A phenylalanine on a helix is the most distinctive residue of this site on a radical SAM protein from Lentisphaerota, and the binder, a nanobody, gathers several side chains around it. All structures and binding effects described here are computed predictions, not measurements.

Target sequence: MRIFNTGYSTDFDGPGTRLIYYLKGCNFRCDWCGAPESISPETQILRYPDRTAIAGSNITPEEILEKVLAARDFISGVTFGGGEPTLQYRELAATLELLRKNNIHTAMESNASTPGFLELAVMVDWLFSDLKTLDKNKFCKRVNPDVEYVEIVRANLCFAAEHQSNLVIRIPVIAGLNDEDGAQNQLLDFCRELSALRRNGVLHVQLLRQHHLGNVKYQALGLQCRCENTEPPPRENLERFAEKLNANGIKVSLFG

Starting nanobody: EVQLVESGGGLVQAGGSLRLSCAASGRSISNFIMGWFRQAPGKERTFVARIPGEGGSTYYADSVKGRFTISRDNAKNTVYLQMNSLKPEDTAIYYCAALVFDGNFGITLYWGQGTQVTVSS

Computed backbone of the complex, before any changes:
Amino acid sequence: MRIFNTGYSTDFDGPGTRLIYYLKGCNFRCDWCGAPESISPETQILRYPDRTAIAGSNITPEEILEKVLAARDFISGVTFGGGEPTLQYRELAATLELLRKNNIHTAMESNASTPGFLELAVMVDWLFSDLKTLDKNKFCKRVNPDVEYVEIVRANLCFAAEHQSNLVIRIPVIAGLNDEDGAQNQLLDFCRELSALRRNGVLHVQLLRQHHLGNVKYQALGLQCRCENTEPPPRENLERFAEKLNANGIKVSLFG
Amino acid sequence: EVQLVESGGGLVQAGGSLRLSCAASGRSISNFIMGWFRQAPGKERTFVARIPGEGGSTYYADSVKGRFTISRDNAKNTVYLQMNSLKPEDTAIYYCAALVFDGNFGITLYWGQGTQVTVSS
Repeated sequence: MRIFNTGYSTDFDGPGTRLIYYLKGCNFRCDWCGAPESISPETQILRYPDRTAIAGSNITPEEILEKVLAARDFISGVTFGGGEPTLQYRELAATLELLRKNNIHTAMESNASTPGFLELAVMVDWLFSDLKTLDKNKFCKRVNPDVEYVEIVRANLCFAAEHQSNLVIRIPVIAGLNDEDGAQNQLLDFCRELSALRRNGVLHVQLLRQHHLGNVKYQALGLQCRCENTEPPPRENLERFAEKLNANGIKVSLFG
Repeated sequence: EVQLVESGGGLVQAGGSLRLSCAASGRSISNFIMGWFRQAPGKERTFVARIPGEGGSTYYADSVKGRFTISRDNAKNTVYLQMNSLKPEDTAIYYCAALVFDGNFGITLYWGQGTQVTVSS
């Protein structure tokens, strides 16, 4: 598999302490993306004023298993994120199989927009899936010109809501995209639809307060940042959205 | 490269206390998951405690919960293990370890040389 970074988090990207592999390649072009080096599948050189860095390397499923087993006492499980991990479906599926055979807890973070999503969504122990906007005009401007992805994401999230018992819907709350009342109500209506598909559980939504873009990384790649102003949404907007979700029996966590 | 040096071990009576230190050099540990392990005579090395980087929850082996406390001081590049209510069963060589994230190369595990703790009855 192609990766561009590794990291960890605690009680954010899955239960407990997560070892995170960030996979390279993404089919979306979100203008708030803080990791522009995740978009291309190719190895890239980041050129800073005083240094260079390399983004991109190969790691096999077996190499991941070896490193994970060596680190087993430090972690609660492994999470695959990055760009869009489902673009590397074959190797990710093989990795998930090896990890499960060795009793390693697995999670995935996905934009839910690819054909590979459906099979991978039920292979992981925990699934985090993005819900950005259902407004096709805003989606076109800020996420991807191909607005048919809106309907693909809706269908894939419905599948995940029905078939994955450990689902978390991630909503990156972005000023001017999805942070005002009208957008909140549109997303709430869809979250109610997803909640109705949960067999025995409550729908869980994470609201992520999005901050500035990594403009330094765009410059280091010789790219133009499309989002010039990245001021985070007012916290009150997230609190109102959380209140709407809670009032409808949806479990909500706020971050940011 | 990361180098880990443990200190603070010694001989202590049952019911006593010791504080172990792990001084790191070469790199800042602020983003590493740090841990303590121990190896009793003739046994395999076992997990004692771990502490993630900033803001994370600590974790303990069941045998030490409520008696041992792991902490870190990132300004001093040092991790501590406060050991209270010591028992003869706590007698072991105690190792500091670091789980290090190396971007494109995944993860690397570094070990200290160990410090002896002997608890007399």

Numbering runs sequentially along each chain, with no antibody scheme. That phenylalanine, target Phe74, meets binder Ile33, Phe37, Arg50, Ala97, Leu99 and Leu109. Nearby, a target strand presents Thr6, Gly7 and Tyr8 to the binder's CDR loops. Every edit is to the binder, and each variant is compared with the best design so far, initially the starting one.

Does p.Leu99Glu bind better or worse than the starting design? Far worse; predicted binding drops sharply. Leu99 in CDR3 rests against target Ala71 and Phe74, whereas the glutamate variant cannot be placed reliably on the target. The likely cause is the cost of burying a charge against two nonpolar side chains. Leucine stays.

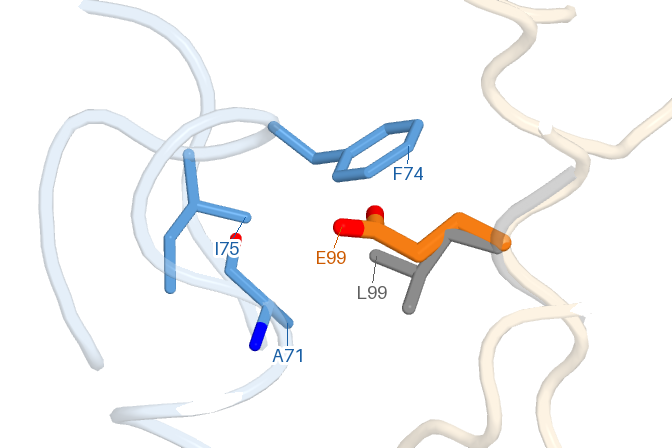
The p.Leu99Glu variant laid onto the earlier pose, with the old side chain gray, the new one orange, and target Ala71, Phe74 and Ile75 blue. Only one of the repeated predictions is pictured each time, with dashes for its possible hydrogen bonds; the text follows the consensus of the predictions, so the two can differ.

Is binding preserved, improved or reduced following p.Gly53Phe? Greatly reduced, by prediction. Gly53 in CDR2 hydrogen-bonds through its backbone to target Tyr8. Phenylalanine trades that bond for packing on the tyrosine. Binder Asn31 gains a backbone bond to the same tyrosine, but CDR3 loses backbone bonds to target Thr6 and Ser57, suggesting that making room for the ring shifts the binder.

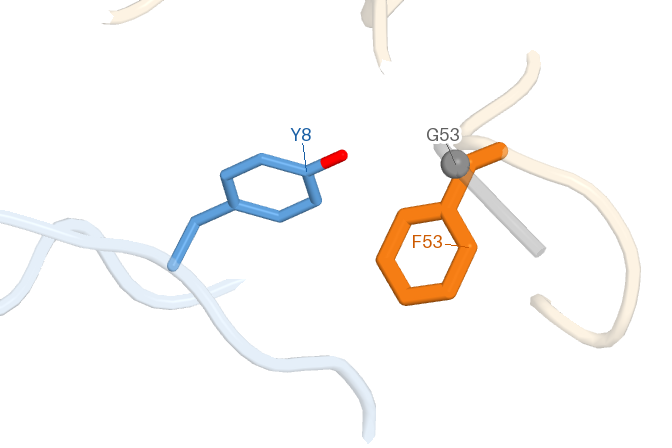
The p.Gly53Phe edit beside target Tyr8.

What is the verdict on p.Gly53Val: tighter, looser or the same? Much looser, as modelled. Valine also leans on target Tyr8 at the expense of the backbone bond. Binder Phe105 picks up contact with target Ile3, Phe4 and Asn5, while binder Gly103, Asn104 and Gly106 lose backbone bonds. The extra packing apparently cannot replace them.

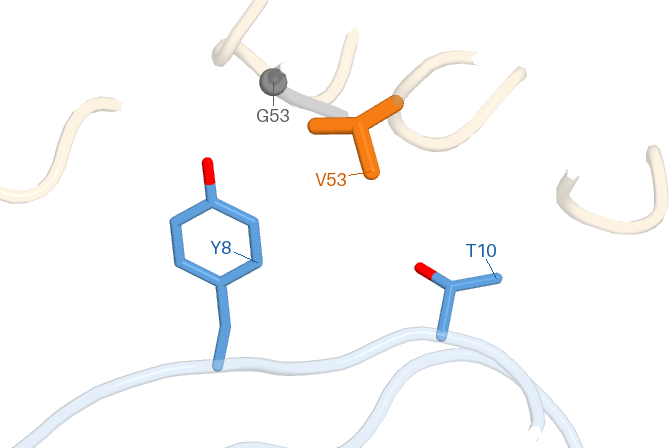
The p.Gly53Val edit with target Tyr8 and Thr10.

Would the nanobody bind better or worse after p.Phe101Tyr? Far worse, the prediction says. Phe101 in CDR3 covers target Thr6, Gly7, Tyr8 and Leu19. Tyrosine keeps the first two, but leaves the others and hydrogen-bonds to target Asn5. Binder Gly103 loses its backbone bond to the strand, though binder Asn31 gains one. The hydroxyl probably draws the ring off its hydrophobic seat toward a polar partner.

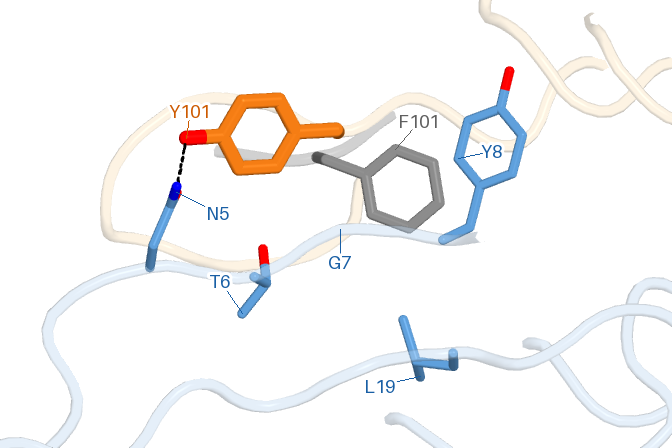
The p.Phe101Tyr edit among target Asn5, Thr6, Gly7, Tyr8 and Leu19.

Does p.Ile33Met weaken or strengthen the binder's grip? It weakens the predicted grip considerably. Ile33 in CDR1 touches both target Tyr8 and Phe74, and so does methionine, so the contacts do not explain the loss. One possibility is that branched isoleucine fits between the rings with less flexibility to give up.

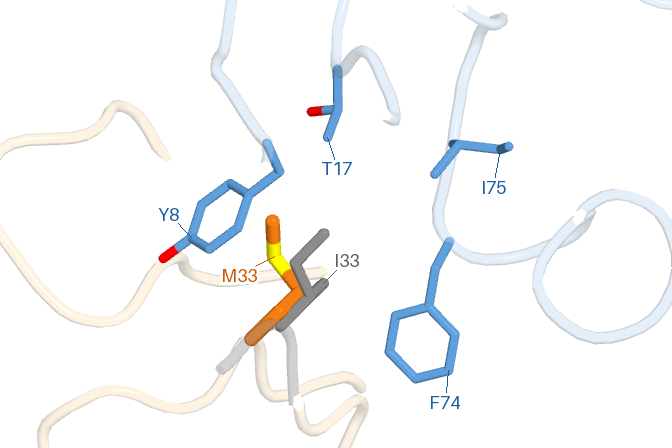
The p.Ile33Met edit with target Tyr8, Thr17, Phe74 and Ile75.

Does p.Ala97Met + p.Gly103Lys + p.Ile107Leu bind better or worse than the best design so far? Far worse; computed binding falls steeply. Before these CDR3 edits, Ala97 sits against target Phe74, Gly103 bonds through its backbone to target Thr6, and Ile107 lies on target Leu19 and Lys67. Afterward, no dependable bound arrangement emerges. Crowding at either small residue is plausible, but no single edit can be blamed.

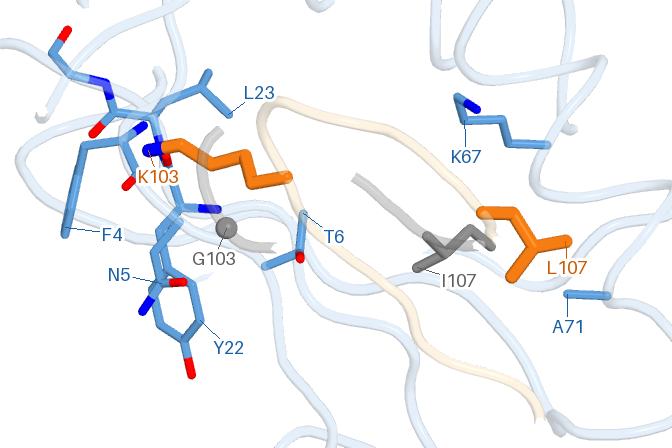
The p.Gly103Lys + p.Ile107Leu edits laid onto the earlier pose, near target residues including Thr6, Lys67 and Ala71.

Following p.Glu54Ser + p.Asn104Asp + p.Gly106Asp, is binding preserved, improved or reduced? Predicted binding is preserved, and the starting design stays. Binder position 54 only grazes the target either way. Binder Asn104 bonds to target Ile54, Gly56 and Ser57, whereas aspartate there holds no lasting contact. Binder Asp106 replaces a backbone bond to target Thr6 with a salt bridge to target Lys67. Neighboring contacts also shuffle, and gains and losses seem to cancel.

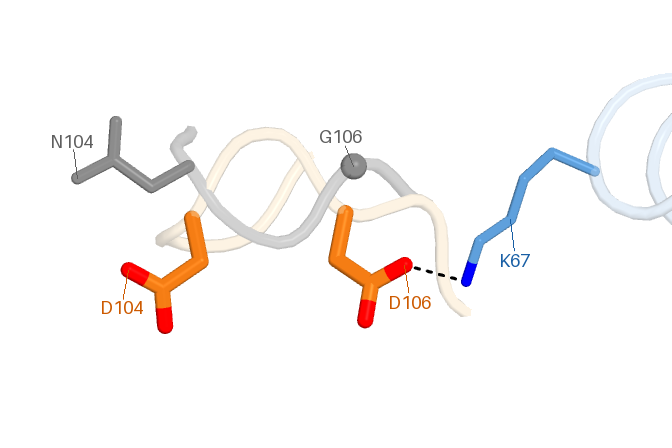
The p.Asn104Asp + p.Gly106Asp edits with target Lys67, the old binder laid onto the new pose.

Is binding tighter, looser or the same with p.Leu109Ile? About the same, as computed, so the edit is not adopted. Both isomers offer target Phe74 a similar hydrophobic surface from CDR3. Elsewhere, CDR1 and CDR2 gain contacts with target Tyr8, Thr10 and Asp11, while binder Gly106 loses its bond to target Thr6.

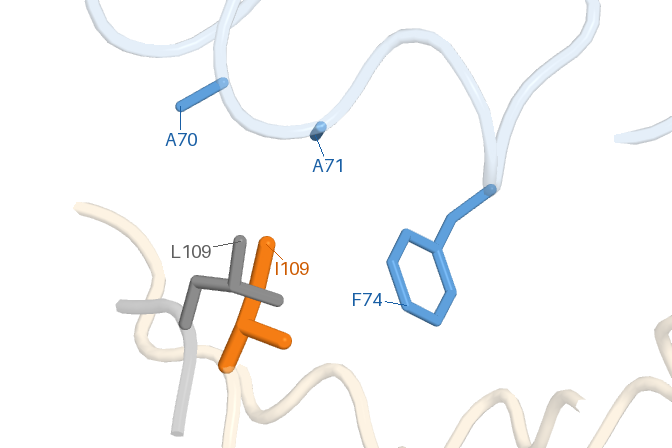
The p.Leu109Ile edit beside target Ala70, Ala71 and Phe74.

Would binding be better or worse after p.Phe101Ile + p.Gly106Asp + p.Leu109Ile? Neither; it is expected to be similar, leaving the starting design in place. Binder Ile101 follows the target strand from Thr6 to Tyr8 but misses target Leu19, and binder Ile109 still meets target Phe74. Binder Asp106 gives up glycine's backbone bond and this time finds no steady partner. An even result can hide opposing effects.

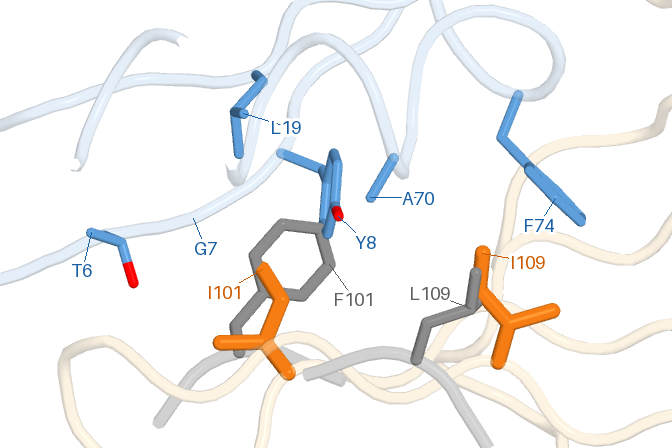
The p.Phe101Ile + p.Leu109Ile edits with target Thr6, Gly7, Tyr8, Leu19, Ala70 and Phe74.

Does p.Gly53Ser weaken or strengthen the hold on the target? It is predicted to weaken it greatly. Serine both touches and hydrogen-bonds to target Tyr8, yet the backbone bond disappears again, as does the one from binder Asn104 to target Ser57. With aromatic, branched and small polar replacements faring alike, this loop probably needs glycine's close approach or its unusual backbone angles.

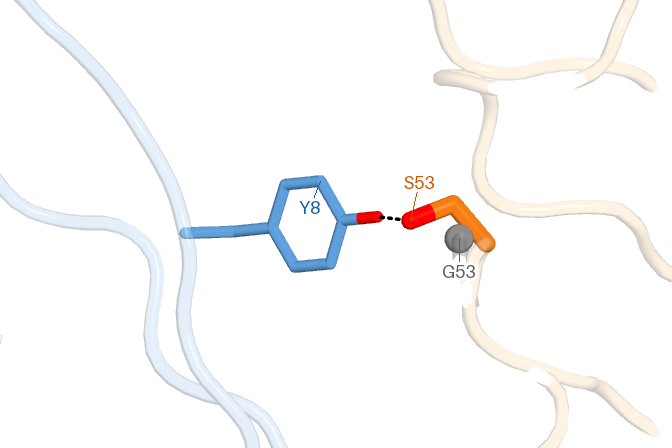
The p.Gly53Ser edit next to target Tyr8.

Does the p.Ala97Tyr variant bind better or worse? Far worse, in the prediction. Ala97, at the base of CDR3, reaches target Phe74 with just a methyl group. With tyrosine there, the model finds no convincing way to seat the binder. A large side chain probably fills the space that the target's ring needs, which would also fit the earlier variant carrying Met97.

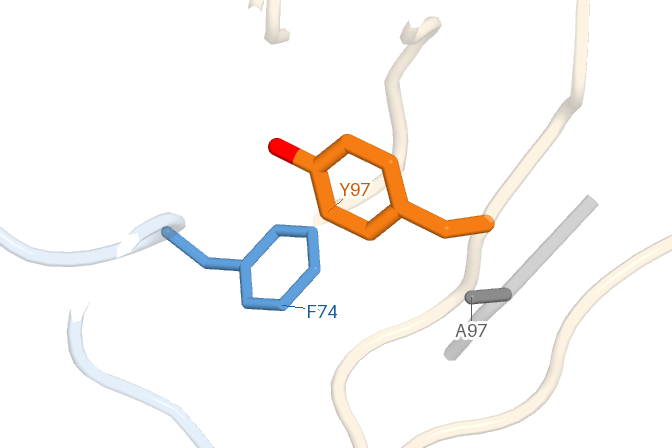
The p.Ala97Tyr edit with target Phe74.

Is binding preserved, improved or reduced by p.Phe101Ile alone? Improved, as modelled, and this becomes the best design so far. Isoleucine keeps all of phenylalanine's partners: target Thr6, Gly7, Tyr8 and Leu19. Binder Asn31 gains a backbone bond to target Tyr8, while binder Asn104 loses one to target Ser57. A compact hydrophobic side chain may settle more easily against the strand. In the earlier combination it missed target Leu19, so the accompanying edits may have masked its benefit.

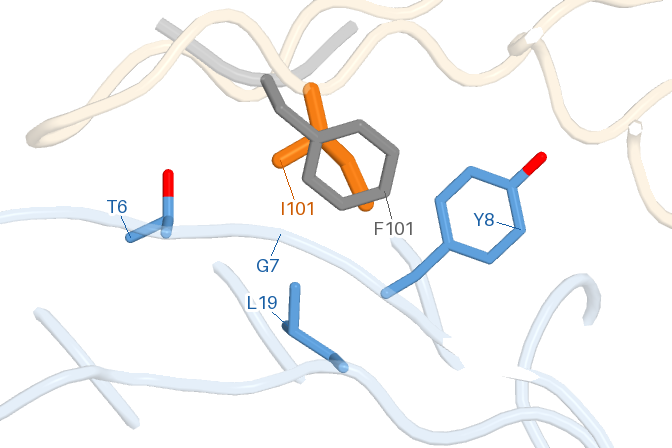
The p.Phe101Ile edit against target Thr6, Gly7, Tyr8 and Leu19.

What is the verdict on p.Glu54Ser + p.Phe105Gly + p.Leu109Ile: tighter, looser or the same? Tighter, by prediction, and all three edits are carried forward alongside Ile101. Binder Phe105 merely brushes target Lys67, whereas glycine makes a backbone hydrogen bond to target Thr6. Binder Ser54 remains marginal, Ile109 stays on target Phe74, and Asn104 loses its bond to the backbone of target Ile54. Glycine may let CDR3 lie closer to the strand, although no variant isolates its share.

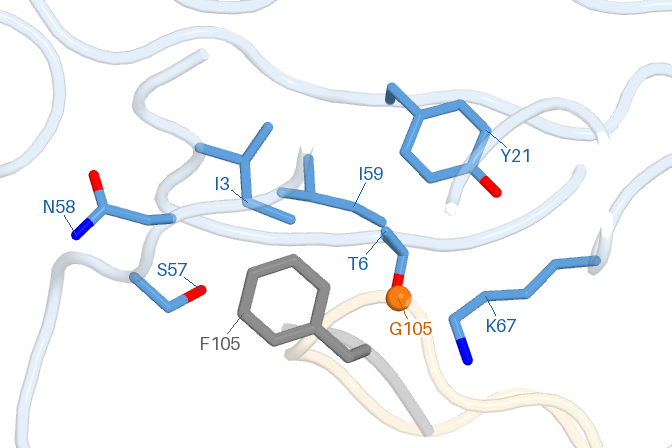
The p.Phe105Gly edit amid target residues including Ile3, Thr6, Tyr21 and Lys67.

Would this design bind better or worse after p.Gly106Glu? Much worse, as computed, so glycine stays. By now binder Gly106 only skims target Lys67. Glutamate forms a salt bridge with that lysine, but binder Ile101 comes away from target Tyr8 and Leu19, and binder Gly103 loses its backbone pairing with target Thr6. Reaching the charge seems to pull CDR3 off its seat. The earlier variant that bridged through aspartate showed no net predicted gain either.

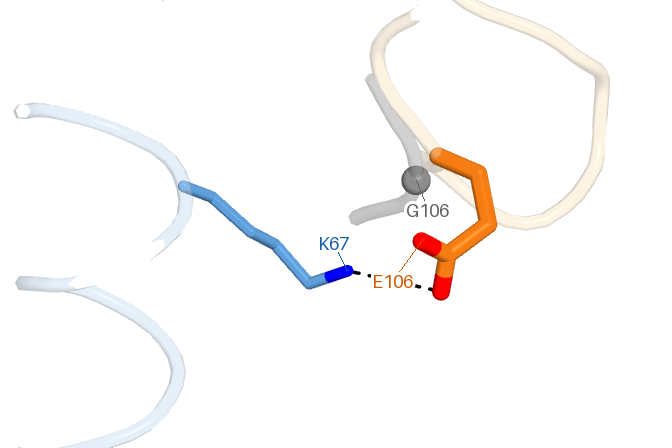
The p.Gly106Glu edit beside target Lys67.

Does p.Ser57Gly weaken or strengthen the grip? It strengthens the predicted grip, and the edit is kept. In the best design so far, the binder's Ser57 in CDR2 hydrogen-bonds to target Asp11 through both backbone and side chain. Glycine has only glancing contact with target Thr10, Asp11 and Thr17, so the contacts do not account for the gain. Perhaps those bonds offer little over bonds to water, and the loop relaxes without them.

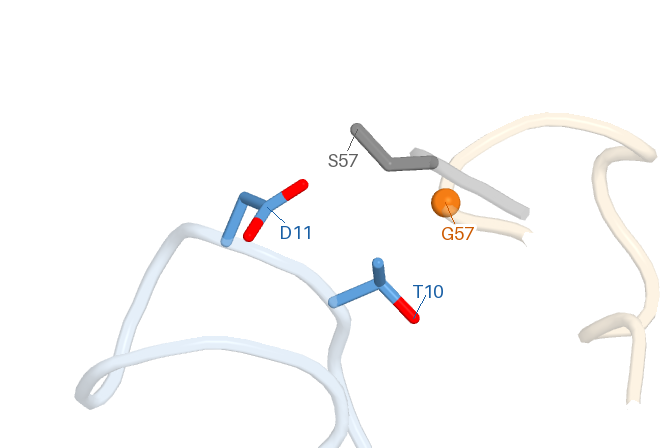
The binder's p.Ser57Gly edit near target Thr10 and Asp11.

Does p.Pro52Tyr bind better or worse than the best design so far? Far worse; modelled binding drops, and proline stays. Pro52 in CDR2 now rests on target Thr10. Tyrosine instead reaches target Tyr8 and Thr17 and hydrogen-bonds to the latter. Binder Ile33 loses contact with that threonine, and framework Phe47 parts from target Asp73. The ring probably displaces its neighbors, and proline's rigidity may also help shape the loop.

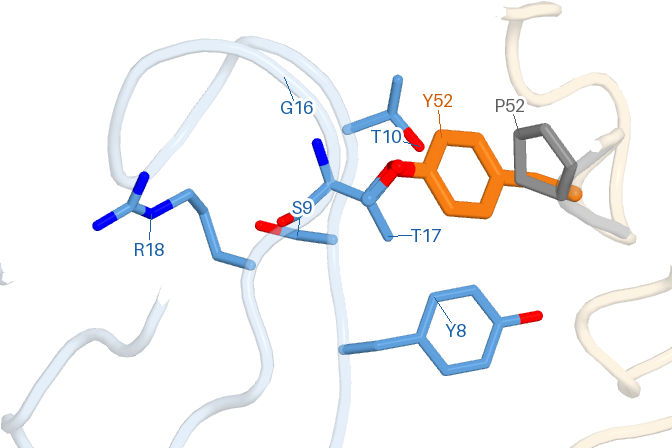
The p.Pro52Tyr edit with target residues including Tyr8, Thr10 and Thr17.

Is binding preserved, improved or reduced following p.Ile101Ala + p.Gly105Pro + p.Ile109Val? Sharply reduced, the prediction says, and none is kept. Binder Ala101 is too short to reach target Tyr8 and Leu19. Binder Pro105, with a constrained backbone and no amide hydrogen, loses the bond to target Thr6, while binder Val109 still touches target Phe74. New bonds from binder Gly103 and Asn104 apparently do not compensate, though the edits' separate effects are unknown.

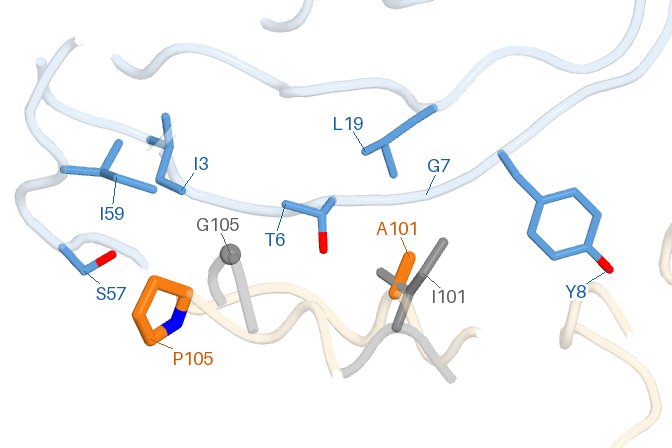
The p.Ile101Ala + p.Gly105Pro edits with target residues including Thr6, Gly7, Tyr8 and Leu19.

The best design overall carries p.Glu54Ser + p.Ser57Gly + p.Phe101Ile + p.Phe105Gly + p.Leu109Ile. It is predicted to bind far better than the start, with a confidently modelled interface.

Final nanobody: EVQLVESGGGLVQAGGSLRLSCAASGRSISNFIMGWFRQAPGKERTFVARIPGSGGGTYYADSVKGRFTISRDNAKNTVYLQMNSLKPEDTAIYYCAALVIDGNGGITIYWGQGTQVTVSS

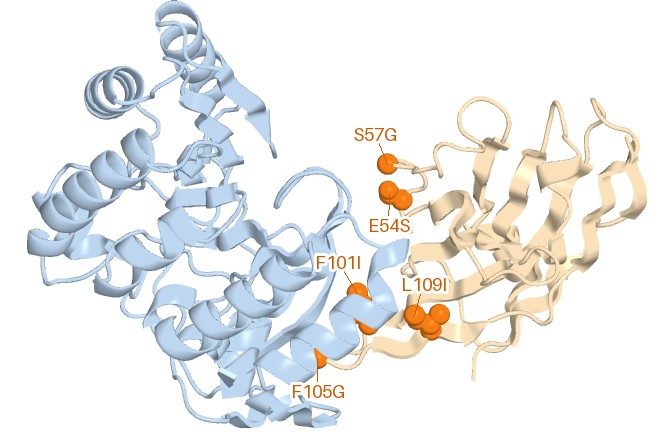
The whole final complex, with the target pale blue, the binder pale orange, and side chains that differ from the start as orange spheres.

The predictions favor a close-fitting, largely nonpolar pocket for target Phe74. On the binder, that means branched Ile33, small Ala97, hydrophobic Leu99, and either leucine or isoleucine at 109. Binder Phe37, Phe47 and Arg50, none of them varied, complete this region, with the arginine bonding to target Ser76 and the backbone of target Asp73 and Phe74.

Along the target strand from Thr6 to Tyr8, the predictions favor backbone hydrogen bonds, supplied by binder Asn31 and the glycines at 53, 103 and 105. Binder position 101 does best with isoleucine, which joins binder Ile107 on target Leu19, and CDR2 does best with Pro52 and Gly57. The things to avoid in the binder are a negative charge at 99, bulk at 52 or 97, a side chain at 53, and new polar contacts, such as those of Tyr101 or Glu106, that come at the cost of existing packing and backbone bonds.